The target is a helix-turn-helix transcriptional regulator from Eubacteriales.

Target sequence: MDELQPFITLEKTVHIFRLLAENMNYFPDYDKDTEDTLALTTMIGYVQKNYPHKIMLKDISSSGNCCKTKCTSLFQKYLNTSPMVYLNRYRLEKSVFLLQNTTMSVTEIAYTCGFSNSSYFCELFHKYYNTTPGKFRSSNR

Starting nanobody, numbered sequentially along the chain: QVQLVESGGGLVQPGRSLRLSCAASGYLFRLFTPAWYRQAPGKQRELVASIGVLGETEYADSVKGRFTISRDNGKNTVYLQMNSLKPEDTAVYYCNVPFLGYWGQGTQVTVSS

Computed backbone of the complex, before any changes:
């Protein structure tokens, strides 16, 4: 009885460690790039929250607690785009929602999405959707 | 590179519920802003719901209050809980990352008696 106690204790200890290891295996592995992807996630979140307002590159980079050069490199590395291009494409996606779900004018949509110039909005919209905002809305089926 | 696989579609009666799932491959899932789109026959694809990287959600007016989008970054999965389904919700539902242009194959949802 007593000579078995150390083996019983070891068995329970090994079982506890096995349970911990099994639960650790169910969590996603901690990525070596976690600090960088956390910073990038924060900067993306800043864009997604603030896109209707004026945003400069320094605002995006500061939100992720990094310099402009680091901000740009992270967007390029993980998203294959620049921060300002990402912002404007995000604004365009929001404009599609407004075109399909509201009666707002094209000019109102441009300013609501954060474009300072409705002519630039229309040019950028044509670049990515191969049509004008007005035609996009009227061709809605 | 991201691959998206939708599941959970089917035929249901009006007033019932379905839960759609979109499984994504890749360690970058938490950087994506997945969205659910739908396309009824003869109609343009329309945004149904989207979820941002910090969990903020947006819904089309036609589904607000009935549908809930959520994400589980640990499982690389985004969900669409669809309650109080109506015949006008009948469509092919697509999971998409709009900025990066990745689309799934779609899953059919049919709501009829």
């Amino acid at each position: 009885m007593d000579e078995l106690q150390p083996f019983i204790t070891l068995e329970k200890t090994v079982h506890i460690f096995r349970l911990l290891a099994e639960n650790m295996n169910y969590f996603p592995d901690y990525d070596k790039d976690t600090e960088d992807t956390l910073a990038l996630t924060t900067m993306i979140g800043y864009v997604q929250k603030n896109y209707p307002h004026k945003i400069m590159l320094k605002d995006i980079s500061s939100s992720g607690n990094c310099c402009k050069t680091k901000c740009t490199s992270l967007f390029q590395k993980y998203l294959n785009t620049s921060p300002m291009v990402y912002l404007n494409r995000y604004r365009l996606e929001k404009s599609v929602f407004l075109l399909q779900n509201t009666t707002m004018s094209v000019t109102e949509i441009a300013y609501t999405c954060g474009f300072s110039n409705s002519s630039y909005f229309c040019e950028l919209f044509h670049k990515y959707y191969n049509t004008t905002p007005g035609k996009f809305r009227s061709s809605n089926r | 590179q991201v691959q998206l696989v939708e599941s959970g579609g089917g035929l249901v009666q009006p007033g019932r519920s379905l839960r759609l799932s979109c499984a994504a491959s890749g360690y970058l899932f938490r950087l994506f802003t997945p969205a659910w789109y739908r396309q009824a026959p003869g109609k343009q694809r329309e945004l149904v719901a989207s979820i941002g990287v910090l969990g903020e959600t947006e819904y089309a007016d036609s589904v607000k209050g009935r549908f809930t989008i959520s994400r589980d970054n640990g499982k690389n999965t985004v969900y669409l809980q669809m309650n109080s389904l109506k015949p006008e919700d009948t469509a092919v539902y697509y999971c998409n990352v709009p900025f990066l242009g990745y689309w799934g194959q779609g899953t059919q949802v049919t709501v009829s008696s």

All structures and binding outcomes here are computed predictions, with no measurements behind them.

## Candidate 1: T33S/G52N

The nanobody's Thr33, in CDR1, only grazes the target's Gln48 and Tyr86, while Gly52 in CDR2 brushes Gln48. Replacing both is predicted to strengthen binding, and this candidate becomes the incumbent.

Ser33 hydrogen-bonds to Gln48, and Asn52 packs against that same residue while hydrogen-bonding to target Tyr90. Small polar side chains seem to suit this polar patch, though either substitution could be responsible.

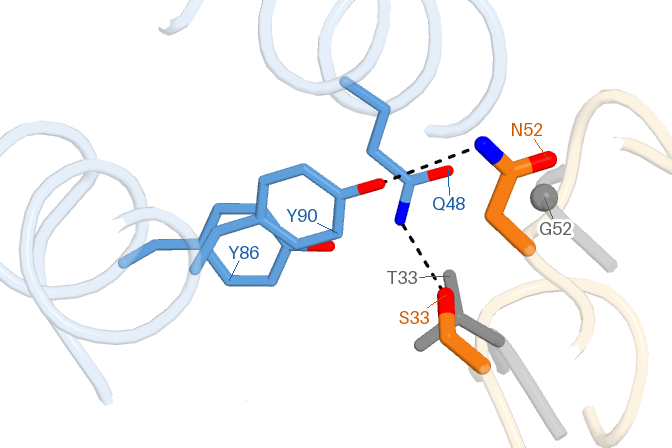
T33S/G52N near Gln48, Tyr86 and Tyr90, with old side chains in gray, new ones in orange and target residues in blue. Dashes in these pictures mark polar contacts in a single prediction; some don't hold up in repeat predictions, and the text doesn't count them.

## Candidate 2: F32Y/E58I

In CDR1, Phe32 rests against target Leu79. In CDR2, Glu58 forms a salt bridge with target Lys94 and packs against both it and Phe97. With this pair, the modelled interaction gets weaker.

Ile58 keeps the packing but has no charge to offer the lysine, and Tyr32 hardly reaches Leu79. Either loss could explain the decline.

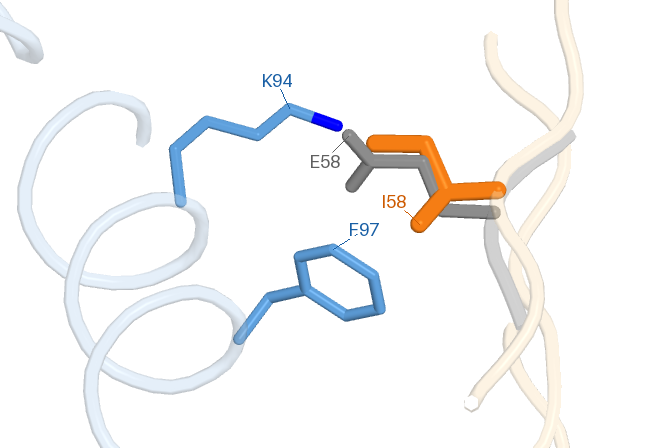
E58I beside target Lys94 and Phe97.

## Candidate 3: R30S/P98G

Arg30 in CDR1 hydrogen-bonds to target Thr37, and Pro98 in CDR3 leans on target Glu93. Predicted binding is essentially unchanged, so the incumbent stays.

Ser30 has no lasting contact and Gly98 only skims Glu93, but the nanobody's Phe99 picks up packing with target Thr81 and a backbone hydrogen bond to Glu93. The old contacts may matter little, or the new ones may compensate.

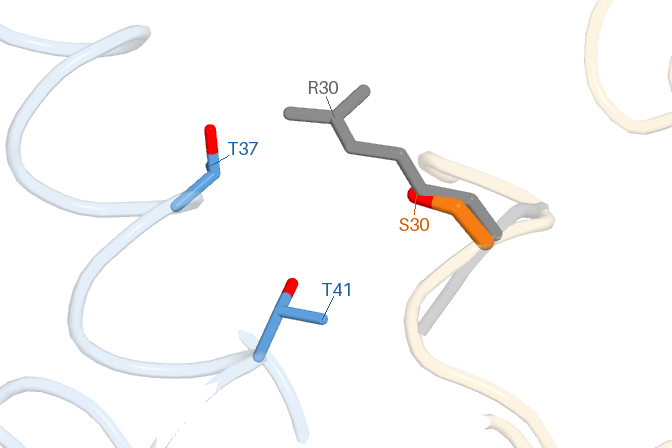
R30S with target Thr37 and Thr41.

## Candidate 4: N52T/L54N

Both substitutions fall in CDR2, where Asn52 engages the target's Gln48 and Tyr90, and Leu54 lies against its Gly45 and Lys49. The modelled interface holds about level, and neither is kept.

Thr52 still packs on Gln48 but lacks the Tyr90 hydrogen bond, while Asn54 makes only a glancing contact with Gly45. This suggests that neither that bond nor the leucine's packing is essential.

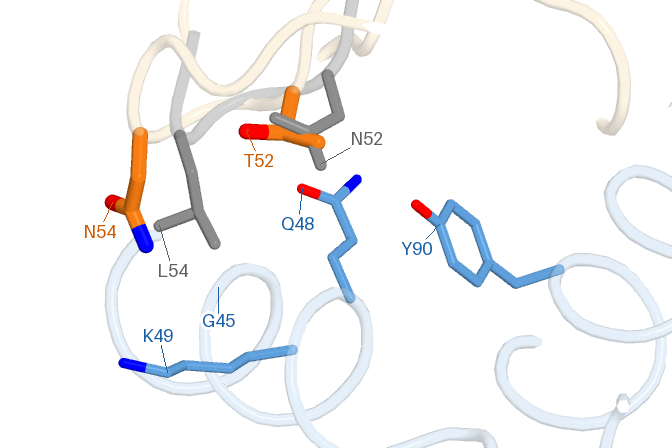
N52T/L54N among target Gly45, Gln48, Lys49 and Tyr90.

## Candidate 5: L31Y/F32P

CDR1's Leu31 sits against Leu40, Thr41 and Ile44 on a target helix, and its neighbor Phe32 touches target Leu79. This candidate is predicted to bind far worse.

No reliable binding arrangement emerges, so there are no new contacts to read. Proline removes an aromatic ring and constrains the backbone, which could distort the loop, but the tyrosine may also contribute.

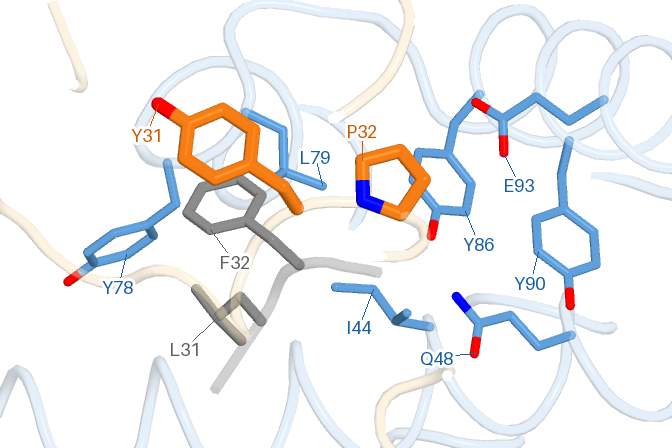
L31Y/F32P laid onto the incumbent's pose, near target Ile44, Tyr78, Leu79 and Tyr86.

## Candidate 6: N52D/V53A

Asn52 contacts the target's Gln48 and Tyr90. Next along CDR2, Val53 packs against target Ile44 and Gln48, and its backbone hydrogen-bonds to Gln48. The substitutions are expected to reduce affinity sharply.

The nanobody's placement becomes uncertain. Aspartate may bring a charge into a spot with no partner for it, while alanine offers Ile44 less nonpolar surface.

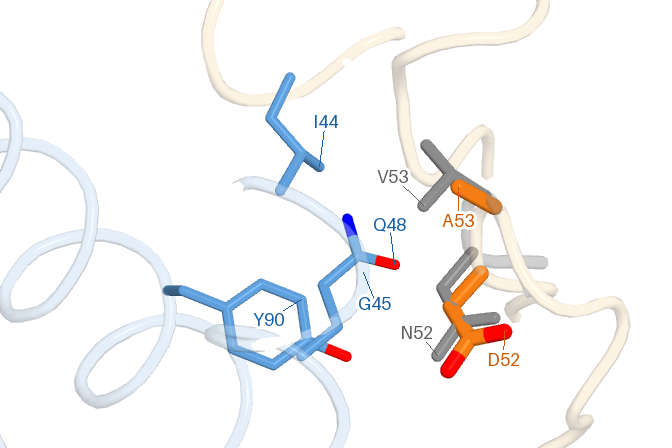
N52D/V53A with target Ile44, Gly45, Gln48 and Tyr90.

## Candidate 7: R30M/S33A

These CDR1 substitutions replace two hydrogen-bonding residues: Arg30, paired with target Thr37, and Ser33, paired with target Gln48. The modelled interface deteriorates badly.

The nanobody shifts, bringing Met30 against target Asn23. Ala33 only brushes Gln48 and Tyr90, and Asn52 loses its hold on both. Since candidate 3 tolerates losing Arg30, the missing serine hydroxyl is a plausible cause, although methionine could itself encourage the shift.

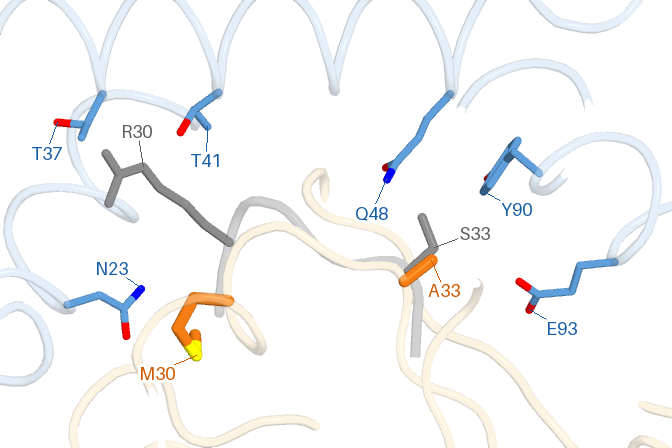
R30M/S33A with target Asn23, Thr37, Gln48 and Tyr90.

## Candidate 8: R30F/F99S

Arg30 hydrogen-bonds to target Thr37, while Phe99 in CDR3 nestles against the target's Tyr86, Arg89 and Tyr90. Together the substitutions are predicted to weaken binding.

Phe30 packs on Thr37, but Ser99 keeps only Tyr86. A serine cannot cover the surface that a ring does, which probably accounts for some of the loss.

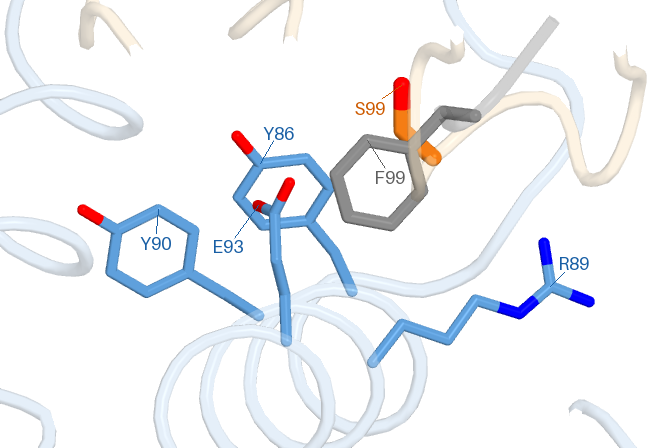
F99S facing target Tyr86, Arg89, Tyr90 and Glu93.

## Candidate 9: S33T/N52P

Ser33 and Asn52 both meet target Gln48, and Asn52 also bonds to target Tyr90. Here the modelled interaction gets much weaker, with no dependable pose.

Threonine at 33 is compatible with the starting complex, so suspicion falls more on proline, which could bend CDR2 away from a useful shape. The pair does not separate the two effects.

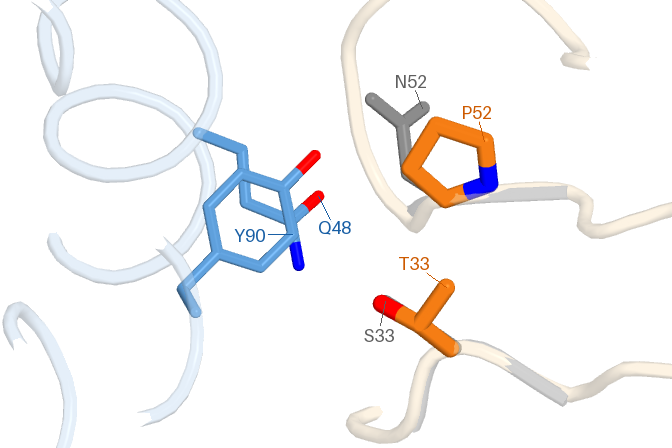
S33T/N52P laid onto the incumbent's pose beside target Gln48 and Tyr90.

## Candidate 10: L31R/Y59H

Leu31 covers the target's Leu40, Thr41 and Ile44, whereas Tyr59 in CDR2 only just reaches its Phe97 and Asn101. Expected affinity falls steeply, and no convincing complex forms in the prediction.

Putting a charged arginine against a largely nonpolar patch is the likelier problem, though the histidine cannot be cleared.

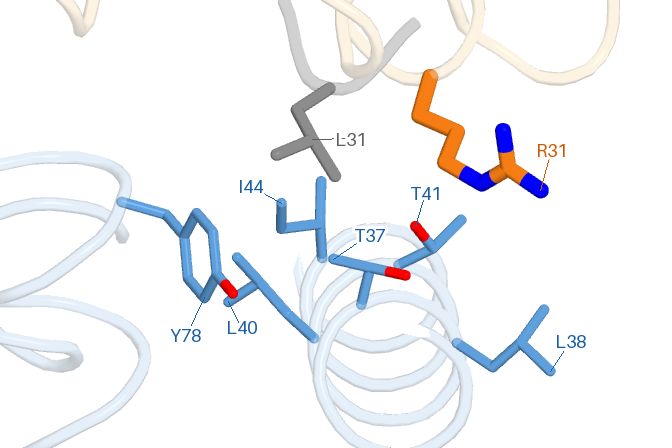
L31R near target Leu40, Thr41, Ile44 and Tyr78.

## Candidate 11: P98G/G101I

In CDR3, Pro98 packs against target Glu93, and Gly101 has no consistent contact. This candidate is predicted to bind far better and takes over as the incumbent.

Ile101 packs against target Arg89, which Gly98 lightly touches. Elsewhere, the nanobody's Tyr37 hydrogen-bonds to target Tyr129, its Leu47 meets target Val96, and its Tyr59 backbone bonds to target Asn101. Leu31 gives up its contact with target Leu40.

Isoleucine offers a nonpolar surface for the arginine's long side chain, and glycine may let the loop settle. P98G brings no net gain in candidate 3, which points toward Ile101 or the combination.

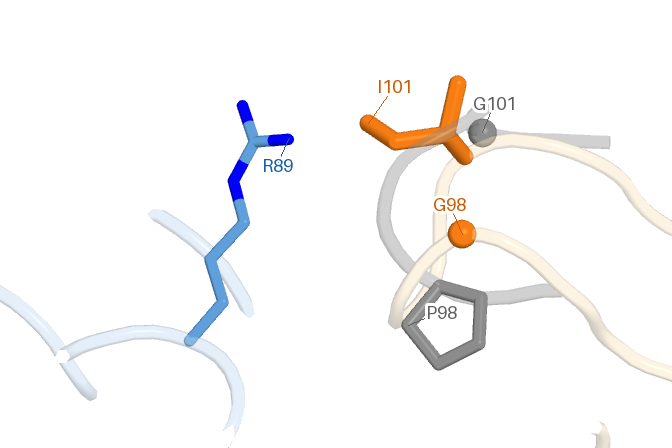
P98G/G101I at target Arg89, with the previous nanobody laid onto the new pose.

## Candidate 12: S50T/L54F

Within CDR2, Ser50 touches target Phe97 and Leu54 touches target Gly45. Predicted binding stays about where it is, leaving the incumbent in place.

The larger residues reach further: Thr50 adds target Glu93, and Phe54 adds target Lys49. Meanwhile the nanobody's Asn52 loses both Gln48 and Tyr90, so gains and losses may cancel.

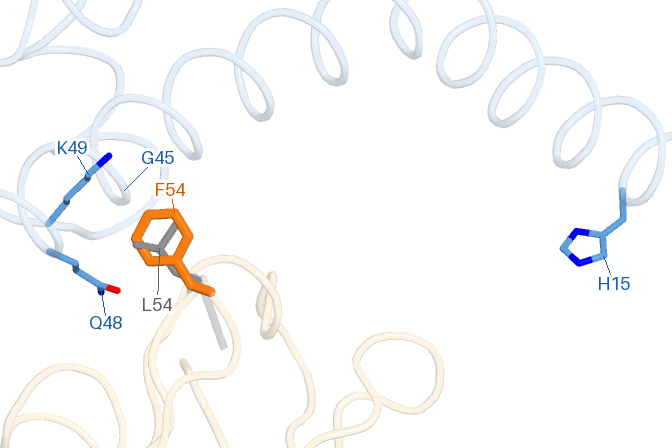
L54F near target His15, Gly45, Gln48 and Lys49.

## Candidate 13: L31A/F99Y

Leu31 now packs against the target's Thr41, Ile44 and Tyr78, and Phe99 against its Tyr86, Arg89, Tyr90 and Glu93. The pair is predicted to weaken binding greatly.

Ala31 merely skims target Leu40, Ile44 and Leu79, apparently too short to fill the space. Tyr99 keeps Tyr86 and Arg89 but loses Tyr90 and Glu93, perhaps because its hydroxyl repositions the ring.

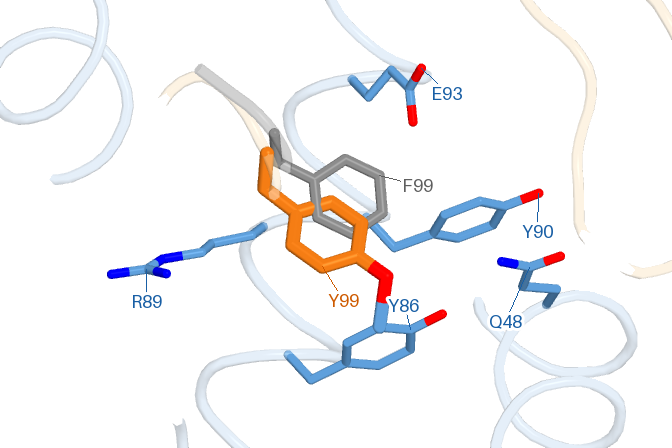
F99Y among target Tyr86, Arg89, Tyr90 and Glu93.

## Candidate 14: R30V/E58L

Arg30 has no persistent target contact in this incumbent, while Glu58 pairs with target Lys94 and packs on target Phe97. A large drop in affinity is expected, and the pose cannot be assigned with confidence.

As in candidate 2, a nonpolar residue at 58 cannot form the salt bridge. That is a likely factor, though valine might also disturb CDR1.

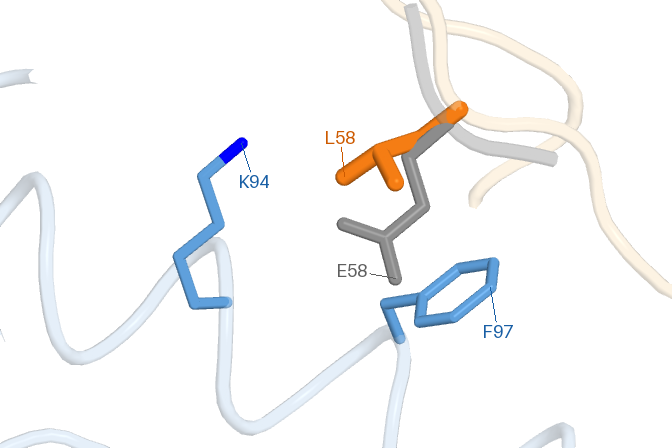
E58L beside target Lys94 and Phe97.

## Candidate 15: L31Y/F99N

Leu31 lies on the target's Thr41, Ile44 and Tyr78, and Phe99 spans its Tyr86, Arg89, Tyr90 and Glu93. The modelled interface deteriorates with these substitutions.

Tyr31 finds room against target Thr37, Leu40, Ile44 and Leu79, with a backbone hydrogen bond to Tyr86. Asn99 hydrogen-bonds to Glu93 and, through its backbone, to Arg89, but leaves both target tyrosines. The new bonds seem not to repay the lost aromatic packing, although Tyr31 may carry its own cost.

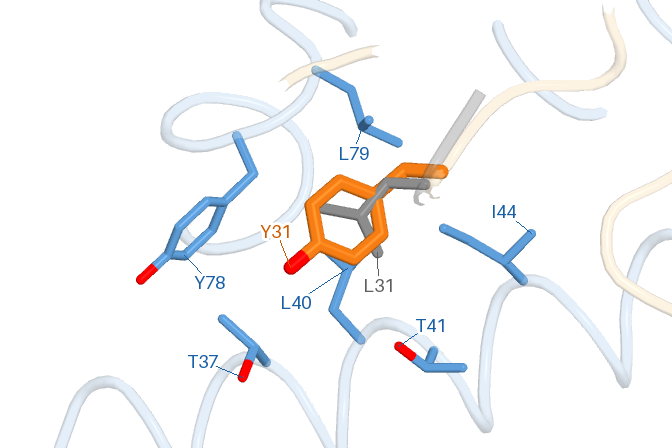
L31Y with target Thr37, Leu40, Ile44, Tyr78 and Leu79.

## Candidate 16: F32M/S33Y

Phe32 contacts target Leu79, and Ser33 hydrogen-bonds to target Gln48. The candidate is predicted to bind much worse.

Met32 finds no stable partner, while Tyr33 trades the Gln48 bond for packing on target Tyr90 and Glu93. Tyrosine may be too long to bond where serine does, and the lost Leu79 contact could add to the damage.

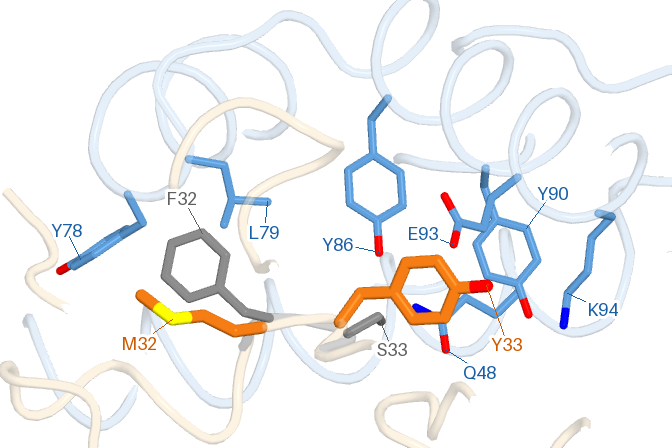
F32M/S33Y with target Gln48, Leu79, Tyr90 and Glu93.

## Candidate 17: S50N/V53W

Ser50 sits against target Phe97, and Val53 fits against target Ile44 and Gln48, bonding to the latter through its backbone. The modelled interaction becomes far weaker, with no trustworthy pose.

Tryptophan is probably too bulky for the valine's place against the helix, though Asn50 may share the responsibility.

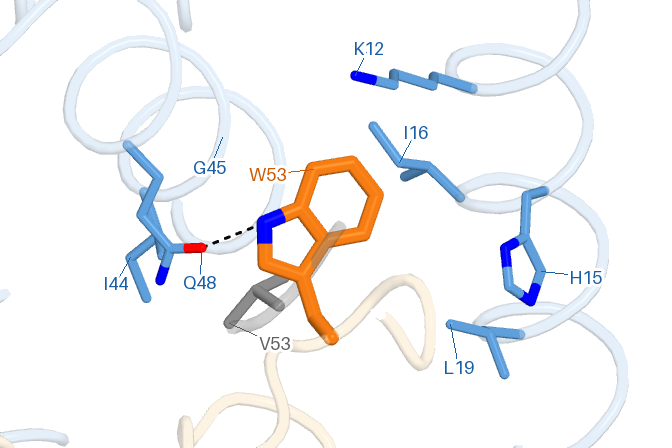
V53W near target His15, Ile16, Ile44 and Gln48.

## What this target wants from a binder

The best design is candidate 11, carrying T33S/G52N/P98G/G101I. It is predicted to bind far better than the starting nanobody, with a confidently modelled interface.

Final sequence: QVQLVESGGGLVQPGRSLRLSCAASGYLFRLFSPAWYRQAPGKQRELVASINVLGETEYADSVKGRFTISRDNGKNTVYLQMNSLKPEDTAVYYCNVGFLIYWGQGTQVTVSS

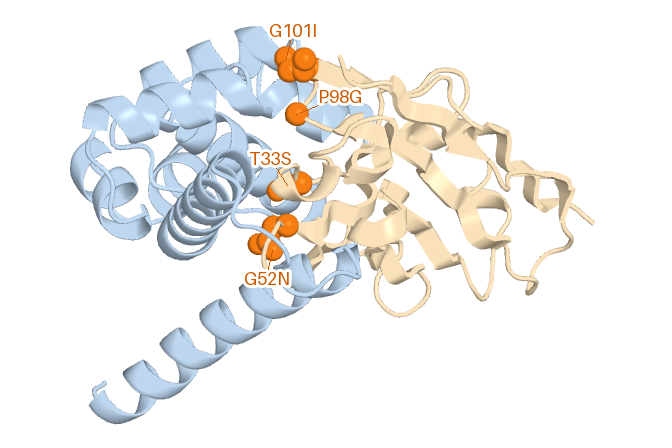
The final complex, with the target in pale blue, the nanobody in pale orange and side chains that differ from the start as orange spheres.

Because substitutions come in pairs, individual preferences remain inferences. The predictions favor medium-sized nonpolar residues, Leu31 and Val53, against the target helix bearing Ile44, with Phe32 on target Leu79. Around target Gln48 they favor small, neutral polar side chains: Ser33 and Asn52, with threonine apparently tolerated at 52.

In CDR3, the favored arrangement is Phe99 against the target's Tyr86, Arg89 and Tyr90, with flexible Gly98 and nonpolar Ile101 beside Arg89. Acidic Glu58 complements target Lys94, and the framework residues Tyr37 and Leu47 extend the interface to the target's Tyr129, Val96 and Phe97.

Position 54 looks permissive, and serine at 30 and threonine at 50 each appear in candidates with unchanged predicted binding. The predictions argue against proline at 32 or 52, a charge at 31 or 52, much smaller or larger residues at 31 or 53, losing the small hydroxyl side chain at 33, a nonpolar residue at 58, and replacing Phe99 with anything more polar.